# Tuning a minibinder against metalloregulation DNA-binding stress protein

The target is metalloregulation DNA-binding stress protein.

Target sequence: MYIESALNVQVANWSVLYTKLHNFHWYVKGPLFFTLHEKFEELYNEAAAVVDDFAERILAIGGKPAASFKEYLEIATIEEAKADLTAEDMVKSLISDYKQIAGELNKLIEFAEDEKDHATADMATGLVEKIEKTVWMLNALLAVPVAH

Starting minibinder sequence: MKKIEIKASPRRVVKALKKVLGSMGLKVMELNSKGKKPLLKVKKNLIFITRINGGSSVDFNFFNEPESYVEKIAKDLEEAVEEVEDDSEEEDQ

The two are predicted to dock like this:
């Protein structure tokens, strides 16, 4: 089922992102440490909620959610955290990931509307809105020079 | 993001895409093997294939790749589909 597979890509993506955000939360350094340490935690708590919401939507439509690390790594379209990133590069990496996820969710919305699956379309639309707000805030952080 | 139309069934397009991407050393994972609308994953990218009148719509959701990279794959796909046009077509399901 096209909707089930597209939802599973997101279950995998947000599961990978959860761990990636923990990596960033633990390893971030520099003058924005407290801000980013707290922001990355906020974001990984949101990622955990997204995983559960999308996995349960798959179950509600009679599908089978991906539920192992092996499946997550095989299905996900975003990459795990790279080692030794600067705070700036961590933020850039997240912006890239969120933009990719938003593009995939926009395709999911199109397909869900075509199949009259308004509940899936609504879930994905709400998440796109939240992602775009997050990307705006992360871009705003990158635009402010940090004195060293 | 690139969307093209191919005068071939979704299954024939999948076969041609696997040939094209395989020759580039890329593994193609078919995420929607049960559906009539194939969803393929190649590295970090998705390809959406939908049946339309007279063939297939192929949507390359390659968000993080240069346009020229996607254009080359699309062109190679068009050629590969022509190369397999003499083969028996797999059943459309």
């Amino acid at each position: 089922m096209y909707i089930e597979s597209a939802l599973n890509v997101q279950v995998a993506n947000w599961s990978v992102l959860y761990t990636k955000l923990h990596n960033f939360h633990w390893y971030v350094k520099g003058p924005l440490f407290f801000t980013l340490h707290e922001k990355f935690e906020e974001l990984y708590n949101e990622a955990a909620a997204v995983v559960d919401d999308f996995a349960e939507r798959i179950l509600a439509i009679g599908g089978k959610p991906a539920a192992s690390f092996k499946e997550y790594l095989e299905i996900a379209t975003i990459e795990e955290a790279k080692a030794d990133l600067t705070a700036e590069d961590m933020v850039k990496s997240l912006i890239s990931d969120y933009k990719q996820i938003a593009g995939e969710l926009n395709k999911l919305i199109e397909f869900a509307e075509d199949e009259k699956d308004h509940a899936t379309a609504d879930m994905a639309t709400g998440l796109v809105e939240k992602i775009e707000k997050t990307v705006w805030m992360l871009n705003a952080l990158l635009a402010v020079p940090v004195a060293h | 993001m690139k969307k093209i139309e191919i005068k071939a069934s979704p299954r024939r397009v999948v076969k041609a895409l696997k040939k094209v991407l395989g020759s580039m050393g890329l593994k193609v994972m078919e995420l929607n093997s049960k559906g009539k609308k194939p969803l393929l994953k190649v590295k970090k990218n998705l390809i959406f294939i939908t049946r339309i009148n007279g063939g297939s719509s192929v949507d390359f959701n390659f968000f993080n790749e240069p346009e020229s990279y996607v254009e080359k794959i699309a062109k190679d796909l068009e050629e590969a589909v022509e190369e397999v046009e003499d083969d028996s077509e797999e059943e459309d399901q």

All structures and changes in binding described here are computed predictions, not measurements.

## 1. K44N

The binder's loop residue Lys44 rests against target Thr77 and Glu79, and its backbone hydrogen-bonds to Gln100. With K44N, predicted binding is essentially unchanged, and the starting design stays. Asparagine keeps these contacts and adds a hydrogen bond to Glu79, which suggests that a positive charge is dispensable here.

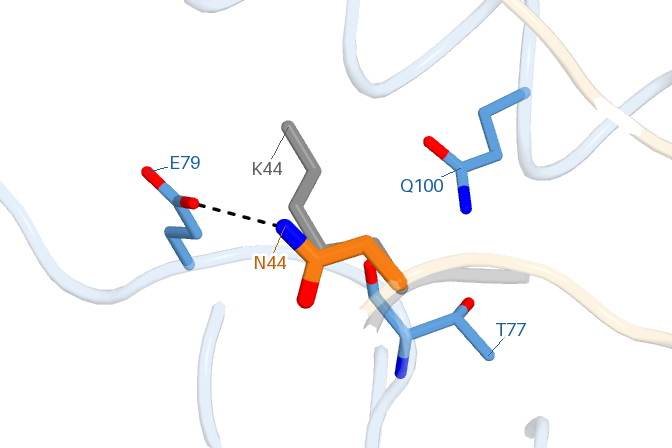
K44N beside target Thr77, Glu79 and Gln100, with the old side chain gray, the new one orange and target residues blue. These views use one predicted model apiece and draw its polar contacts as dashes; the description keeps to bonds found in a majority of the models.

## 2. L46P

Leu46, on the binder's fourth strand, lies against target Thr77 and Glu104. The L46P mutant is expected to be a weaker binder than the starting design. No reliable bound arrangement emerges, possibly because proline, with its constrained ring and missing amide hydrogen, distorts the strand.

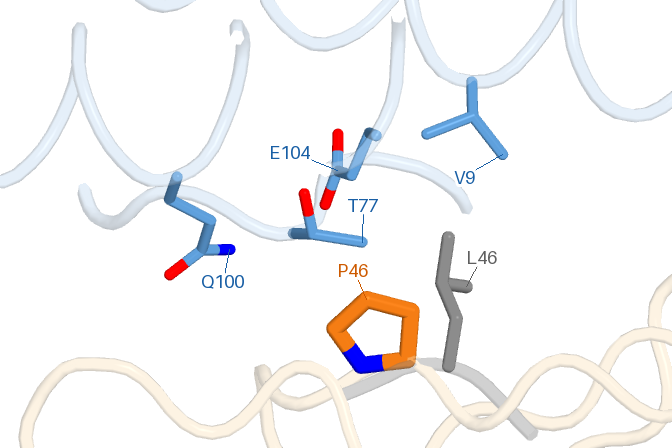
L46P with target Val9, Thr77, Gln100 and Glu104.

## 3. N32K and K37G

On the binder's second strand, Asn32 touches target Met1. On its third, Lys37 meets target Tyr2 and forms a salt bridge with Glu115. When N32K and K37G enter the starting design, the modelled interface deteriorates. The binder's placement becomes uncertain. Losing the salt bridge is a plausible cause, though either substitution could be responsible.

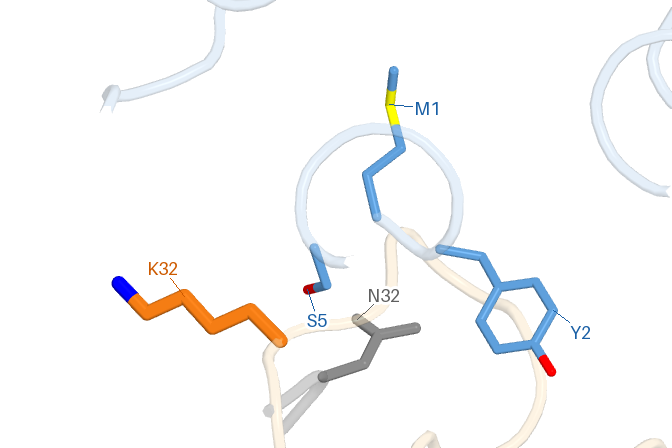
N32K near target Met1, Tyr2 and Ser5, with the mutant overlaid on the earlier pose.

## 4. L31P and K44T

L31P alters a second-strand binder residue whose backbone hydrogen-bonds to target Ser5, while K44T replaces the lysine beside target Thr77, Glu79 and Gln100. This mutant is expected to bind more weakly than the starting design, and its contacts cannot be assigned with confidence. Since position 44 tolerates asparagine, proline in a strand is the likelier culprit, but threonine is not tested alone.

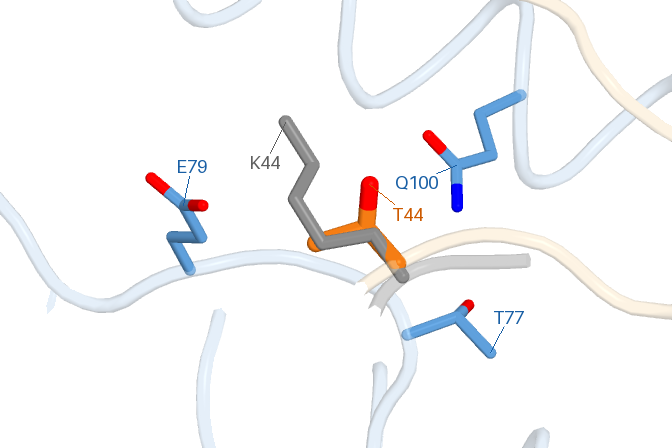
K44T with target Thr77, Glu79 and Gln100.

## 5. N61Q and F63Y

Asn61, on the binder's fifth strand, only grazes target Gly103, Glu104 and Lys107. Binder Phe63, in the following loop, lies against target Lys99 and Gln100. With N61Q and F63Y, the modelled interface improves, making this the best design so far.

Gln61 now leans on target Lys107 and Tyr63 covers target Gln100 and Gly103, although binder Asn64 loses its hydrogen bond to Gln100. Glutamine's extra reach may help, as may a ring over the space that glycine leaves on the helix. Their contributions cannot be separated.

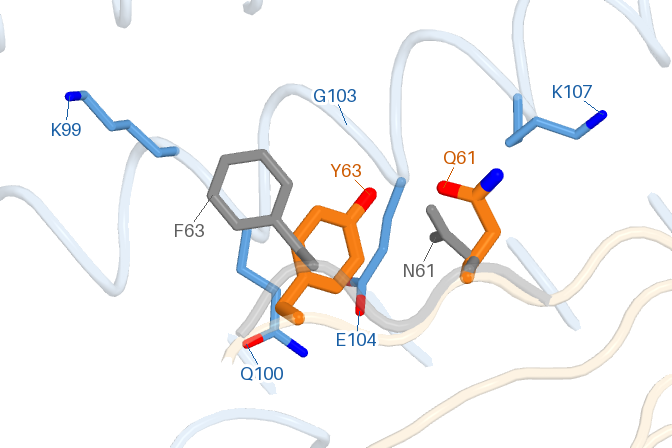
F63Y and N61Q with target Lys99, Gln100, Gly103, Glu104 and Lys107.

## 6. L31P and K37N

L31P again changes the binder residue bonded through its backbone to target Ser5, and K37N removes the lysine that meets target Tyr2 and Glu115. The result is expected to be a much weaker binder than mutant 5. No dependable pose is found; a disturbed strand and a lost charge pair may compound each other.

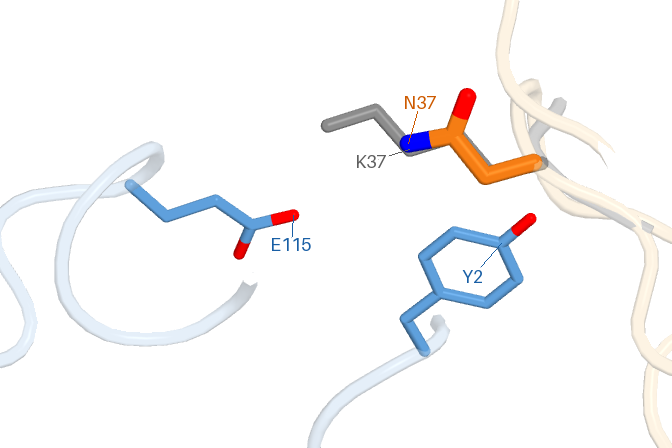
K37N near target Tyr2 and Glu115, with the mutant superimposed on the earlier pose.

## 7. D59E and Y63K

Asp59, on the binder's fifth strand, forms a salt bridge with target Lys107, while binder Tyr63 covers target Gln100 and Gly103. After D59E and Y63K, the modelled interface deteriorates sharply relative to mutant 5, and the pose is uncertain. Exchanging a ring for a positive charge near target Lys99 may be costly, and the longer acid may also fit less well.

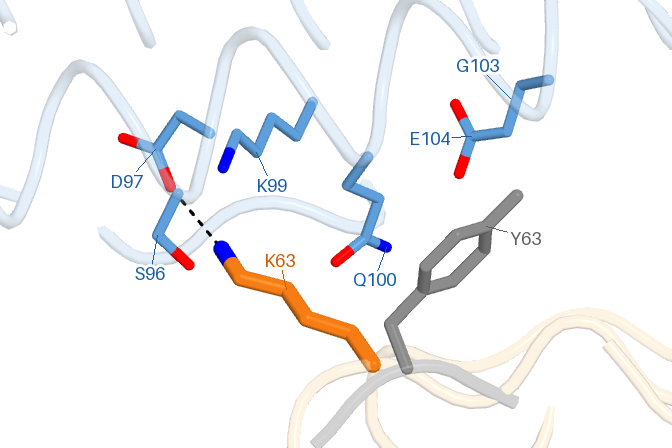
Y63K with target Ser96, Asp97, Lys99, Gln100, Gly103 and Glu104.

## 8. Q61D

Binder Gln61 rests on target Lys107. Q61D is expected to give a weaker binder than mutant 5. Aspartate only brushes Lys107 and Glu104 on the target. An acid might seem a natural partner for lysine, but this one is probably too short to pack well, and Glu104 may repel it.

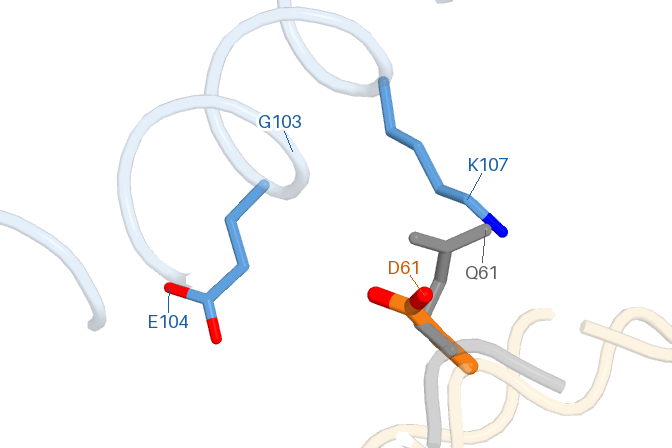
Q61D with target Gly103, Glu104 and Lys107.

## 9. N32I and L46M

In the best design so far, binder Asn32 skims target Met1, Tyr2 and Ser5, and binder Leu46 nestles among target Val9, Thr77 and Glu104. With N32I and L46M, the modelled interface deteriorates greatly. The binder cannot be placed reliably. Flexible methionine may fill leucine's niche poorly, or isoleucine may be ill suited beside polar Ser5.

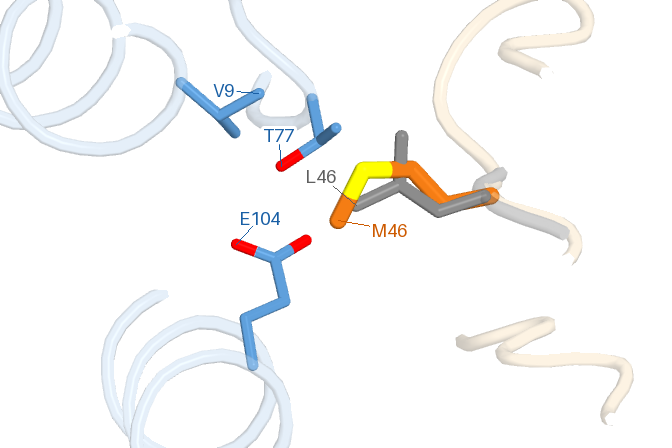
L46M with target Val9, Thr77 and Glu104.

## 10. K34G

Lys34 sits in a binder loop and has no persistent contact with the target. The K34G mutant is expected to be a stronger binder than mutant 5 and becomes the best design so far. Glycine makes no lasting contact either, so the contacts do not explain the gain. It may let the loop turn more easily.

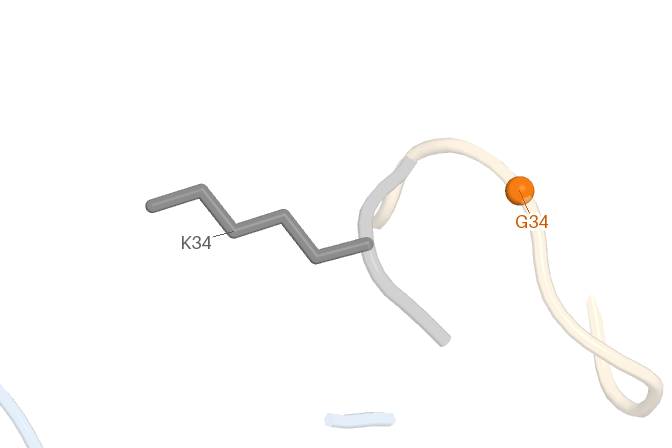
K34G, with the old binder overlaid on the new pose and no target residue near enough to draw.

## 11. L46Y and I49M

Both substitutions fall on the binder's fourth strand, where Leu46 contacts target Val9, Thr77 and Glu104, and Ile49 just reaches target Tyr2. Together, L46Y and I49M are expected to yield a far weaker binder than mutant 10. There is no trustworthy pose to inspect. Tyrosine may be too bulky for the leucine site, though I49M could contribute.

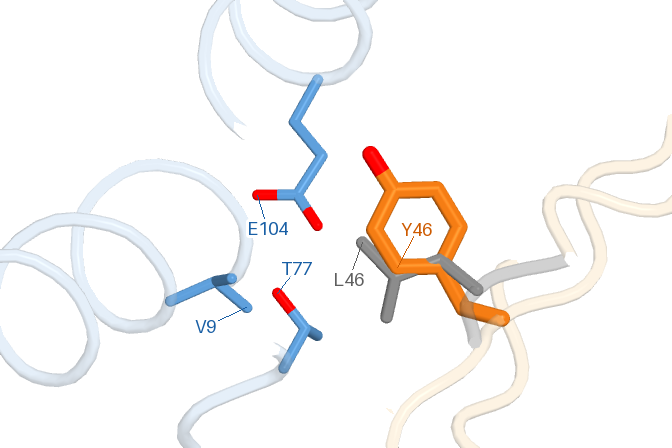
L46Y with target Val9, Thr77 and Glu104.

## 12. N32S and P38A

Binder Asn32 lightly touches target Met1, Tyr2 and Ser5, and Pro38, on the binder's third strand, grazes Tyr2. With N32S and P38A, the modelled interface improves greatly over mutant 10, and both substitutions are carried forward.

Ser32 sits against target Tyr2 and hydrogen-bonds to Ser5, while Ala38 only brushes target Phe111. Their neighbours rearrange too: binder Lys36 gains contact with target Tyr2, and binder Lys37 with target Phe111 and Asp114. Meanwhile, the binder's Leu31 loses its bond to Ser5, and its Leu39 and Phe48 leave Tyr2. A compact hydroxyl and a strand freed of proline may together let this edge settle more favorably.

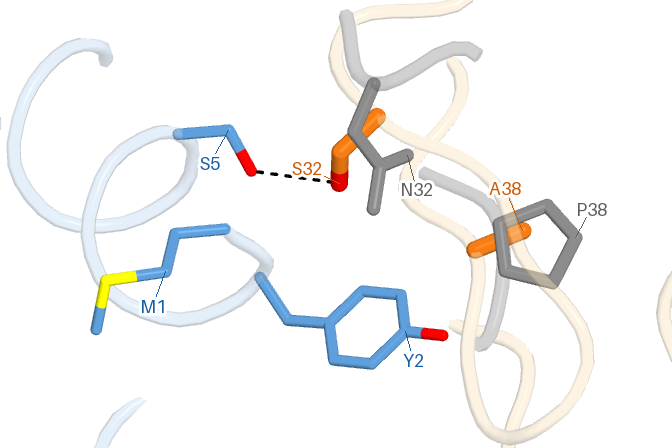
N32S and P38A with target Met1, Tyr2 and Ser5.

## 13. Y63A and Q93F

Binder Tyr63 now lies against target Gln100, whereas Gln93, at the binder's C-terminus, has no regular target partner. Y63A and Q93F are expected to make a weaker binder than mutant 12. Ala63 scarcely reaches Gln100 and Phe93 finds no stable contact. Losing the ring is the likelier cause, even though binder Asn64 regains its hydrogen bond to Gln100.

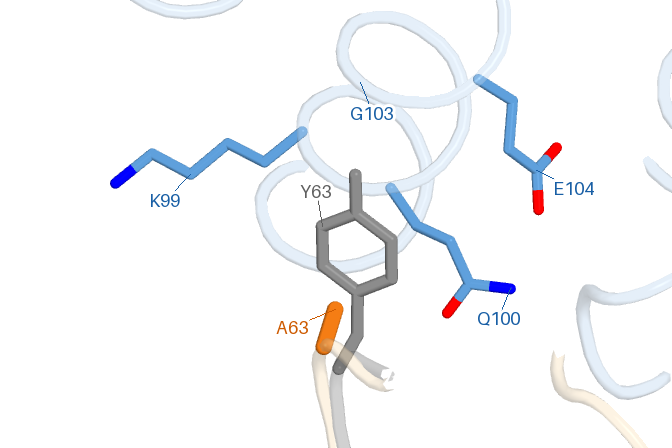
Y63A with target Lys99, Gln100, Gly103 and Glu104.

## 14. D59E and Y63G

D59E lengthens the binder acid paired with target Lys107, and Y63G removes the ring resting on target Gln100. Compared with mutant 12, the modelled interface deteriorates.

Glu59 keeps the salt bridge but approaches the like charge of target Glu110, and Gly63 hardly meets Gln100. The hydrogen bond to target Ser5 reverts from binder Ser32 to Leu31, binder Lys36 leaves target Tyr2, and binder Lys3 moves away from target Lys107. Lost packing and repulsion between acids could both matter.

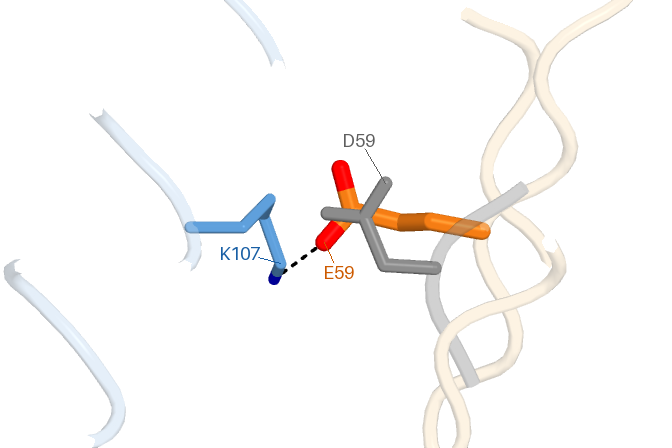
D59E with target Lys107.

## 15. G34A and K37T

Binder Gly34 grazes target Tyr2. Binder Lys37 lies along target Tyr2, Phe111 and Asp114, forming salt bridges with Asp114 and Glu115. A much weaker binder than mutant 12 is expected from G34A and K37T.

Ala34 has no consistent contact, and Thr37 retains only Tyr2. The surrounding contacts largely return to their pattern before mutant 12. Short, neutral threonine probably cannot replace lysine's reach and charge, although alanine may also restrict the loop.

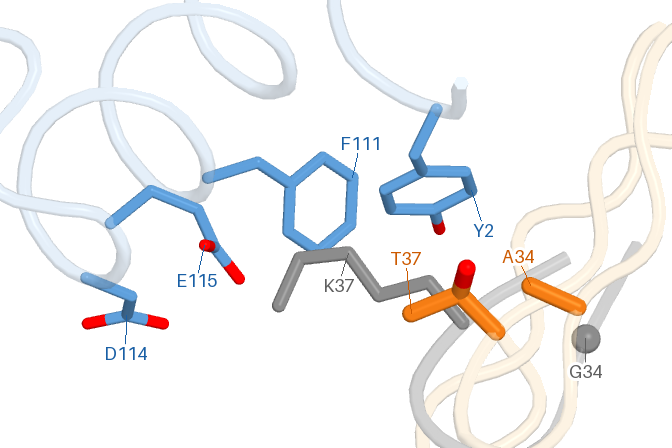
K37T and G34A with target Tyr2, Phe111, Asp114 and Glu115.

## 16. K37M

K37M alone replaces the binder lysine that spans target Tyr2, Phe111, Asp114 and Glu115. The modelled interface deteriorates relative to mutant 12. Met37 touches Tyr2 and Glu115 without salt bridges, binder Ser32 cedes its bond with target Ser5 to binder Leu31, and binder Lys36 leaves Tyr2. Since methionine is similarly long, lysine's charge appears to matter.

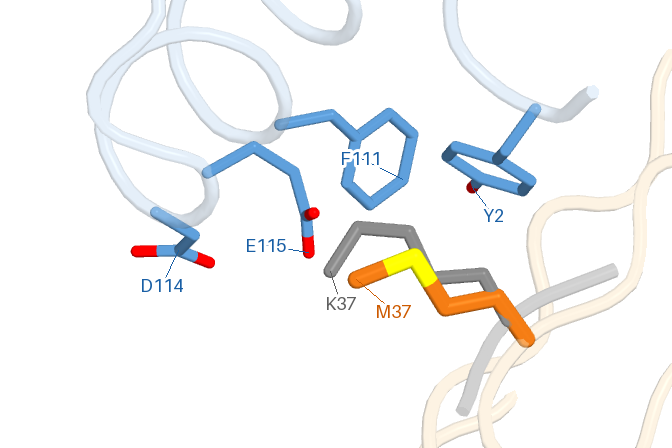
K37M with target Tyr2, Phe111, Asp114 and Glu115.

## 17. K37R and L46F

K37R exchanges the binder lysine paired with target Asp114 and Glu115, and L46F replaces the leucine among target Val9, Thr77 and Glu104. This mutant is expected to be a far weaker binder than mutant 12, and its bound position is unresolved. Phenylalanine may crowd the leucine site, or arginine's broad tip may fit poorly despite keeping the charge.

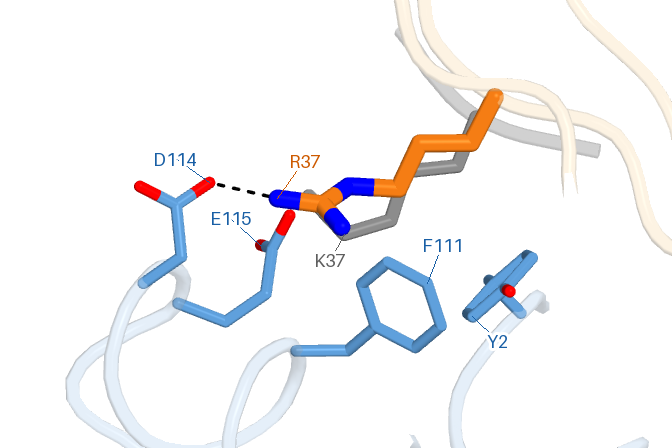
K37R with target Tyr2, Phe111, Asp114 and Glu115.

## The final design and what the target wants

The best design overall is mutant 12, which carries N32S, K34G, P38A, N61Q and F63Y. It is expected to be a much stronger binder than the starting design, and its interface is predicted with confidence.

Final sequence: MKKIEIKASPRRVVKALKKVLGSMGLKVMELSSGGKKALLKVKKNLIFITRINGGSSVDFQFYNEPESYVEKIAKDLEEAVEEVEDDSEEEDQ

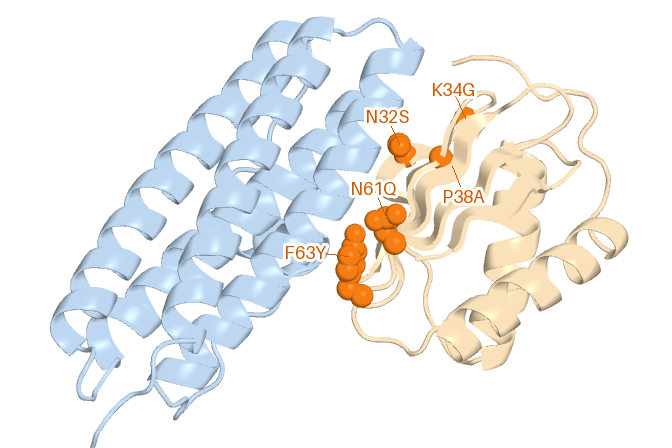
The final complex, with the target pale blue, the binder pale orange and side chains that differ from the start as orange spheres.

The predictions favor a binder whose strands match both the shape and the charges of the target's helices. Binder position 37 does best with lysine, whose chain lies against target Tyr2 and Phe111 while its charge meets Asp114 and Glu115. Position 46 favors leucine against target Val9, Thr77 and Glu104. Around target Lys107, the favored binder residues are a short acid at 59 and glutamine at 61, alongside Phe48. Binder Leu39 and Lys41 also contact the target, though, like Phe48, they are never varied.

At the binder's edges, the models prefer an aromatic ring at 63, glycine at 34, and serine at 32 together with alanine at 38, while position 44 accepts lysine or asparagine. They disfavor proline in the contacting strands, a neutral residue at 37, aspartate at 61, loss of the ring at 63 and bulky rings at 46, although several of these preferences rest only on paired substitutions.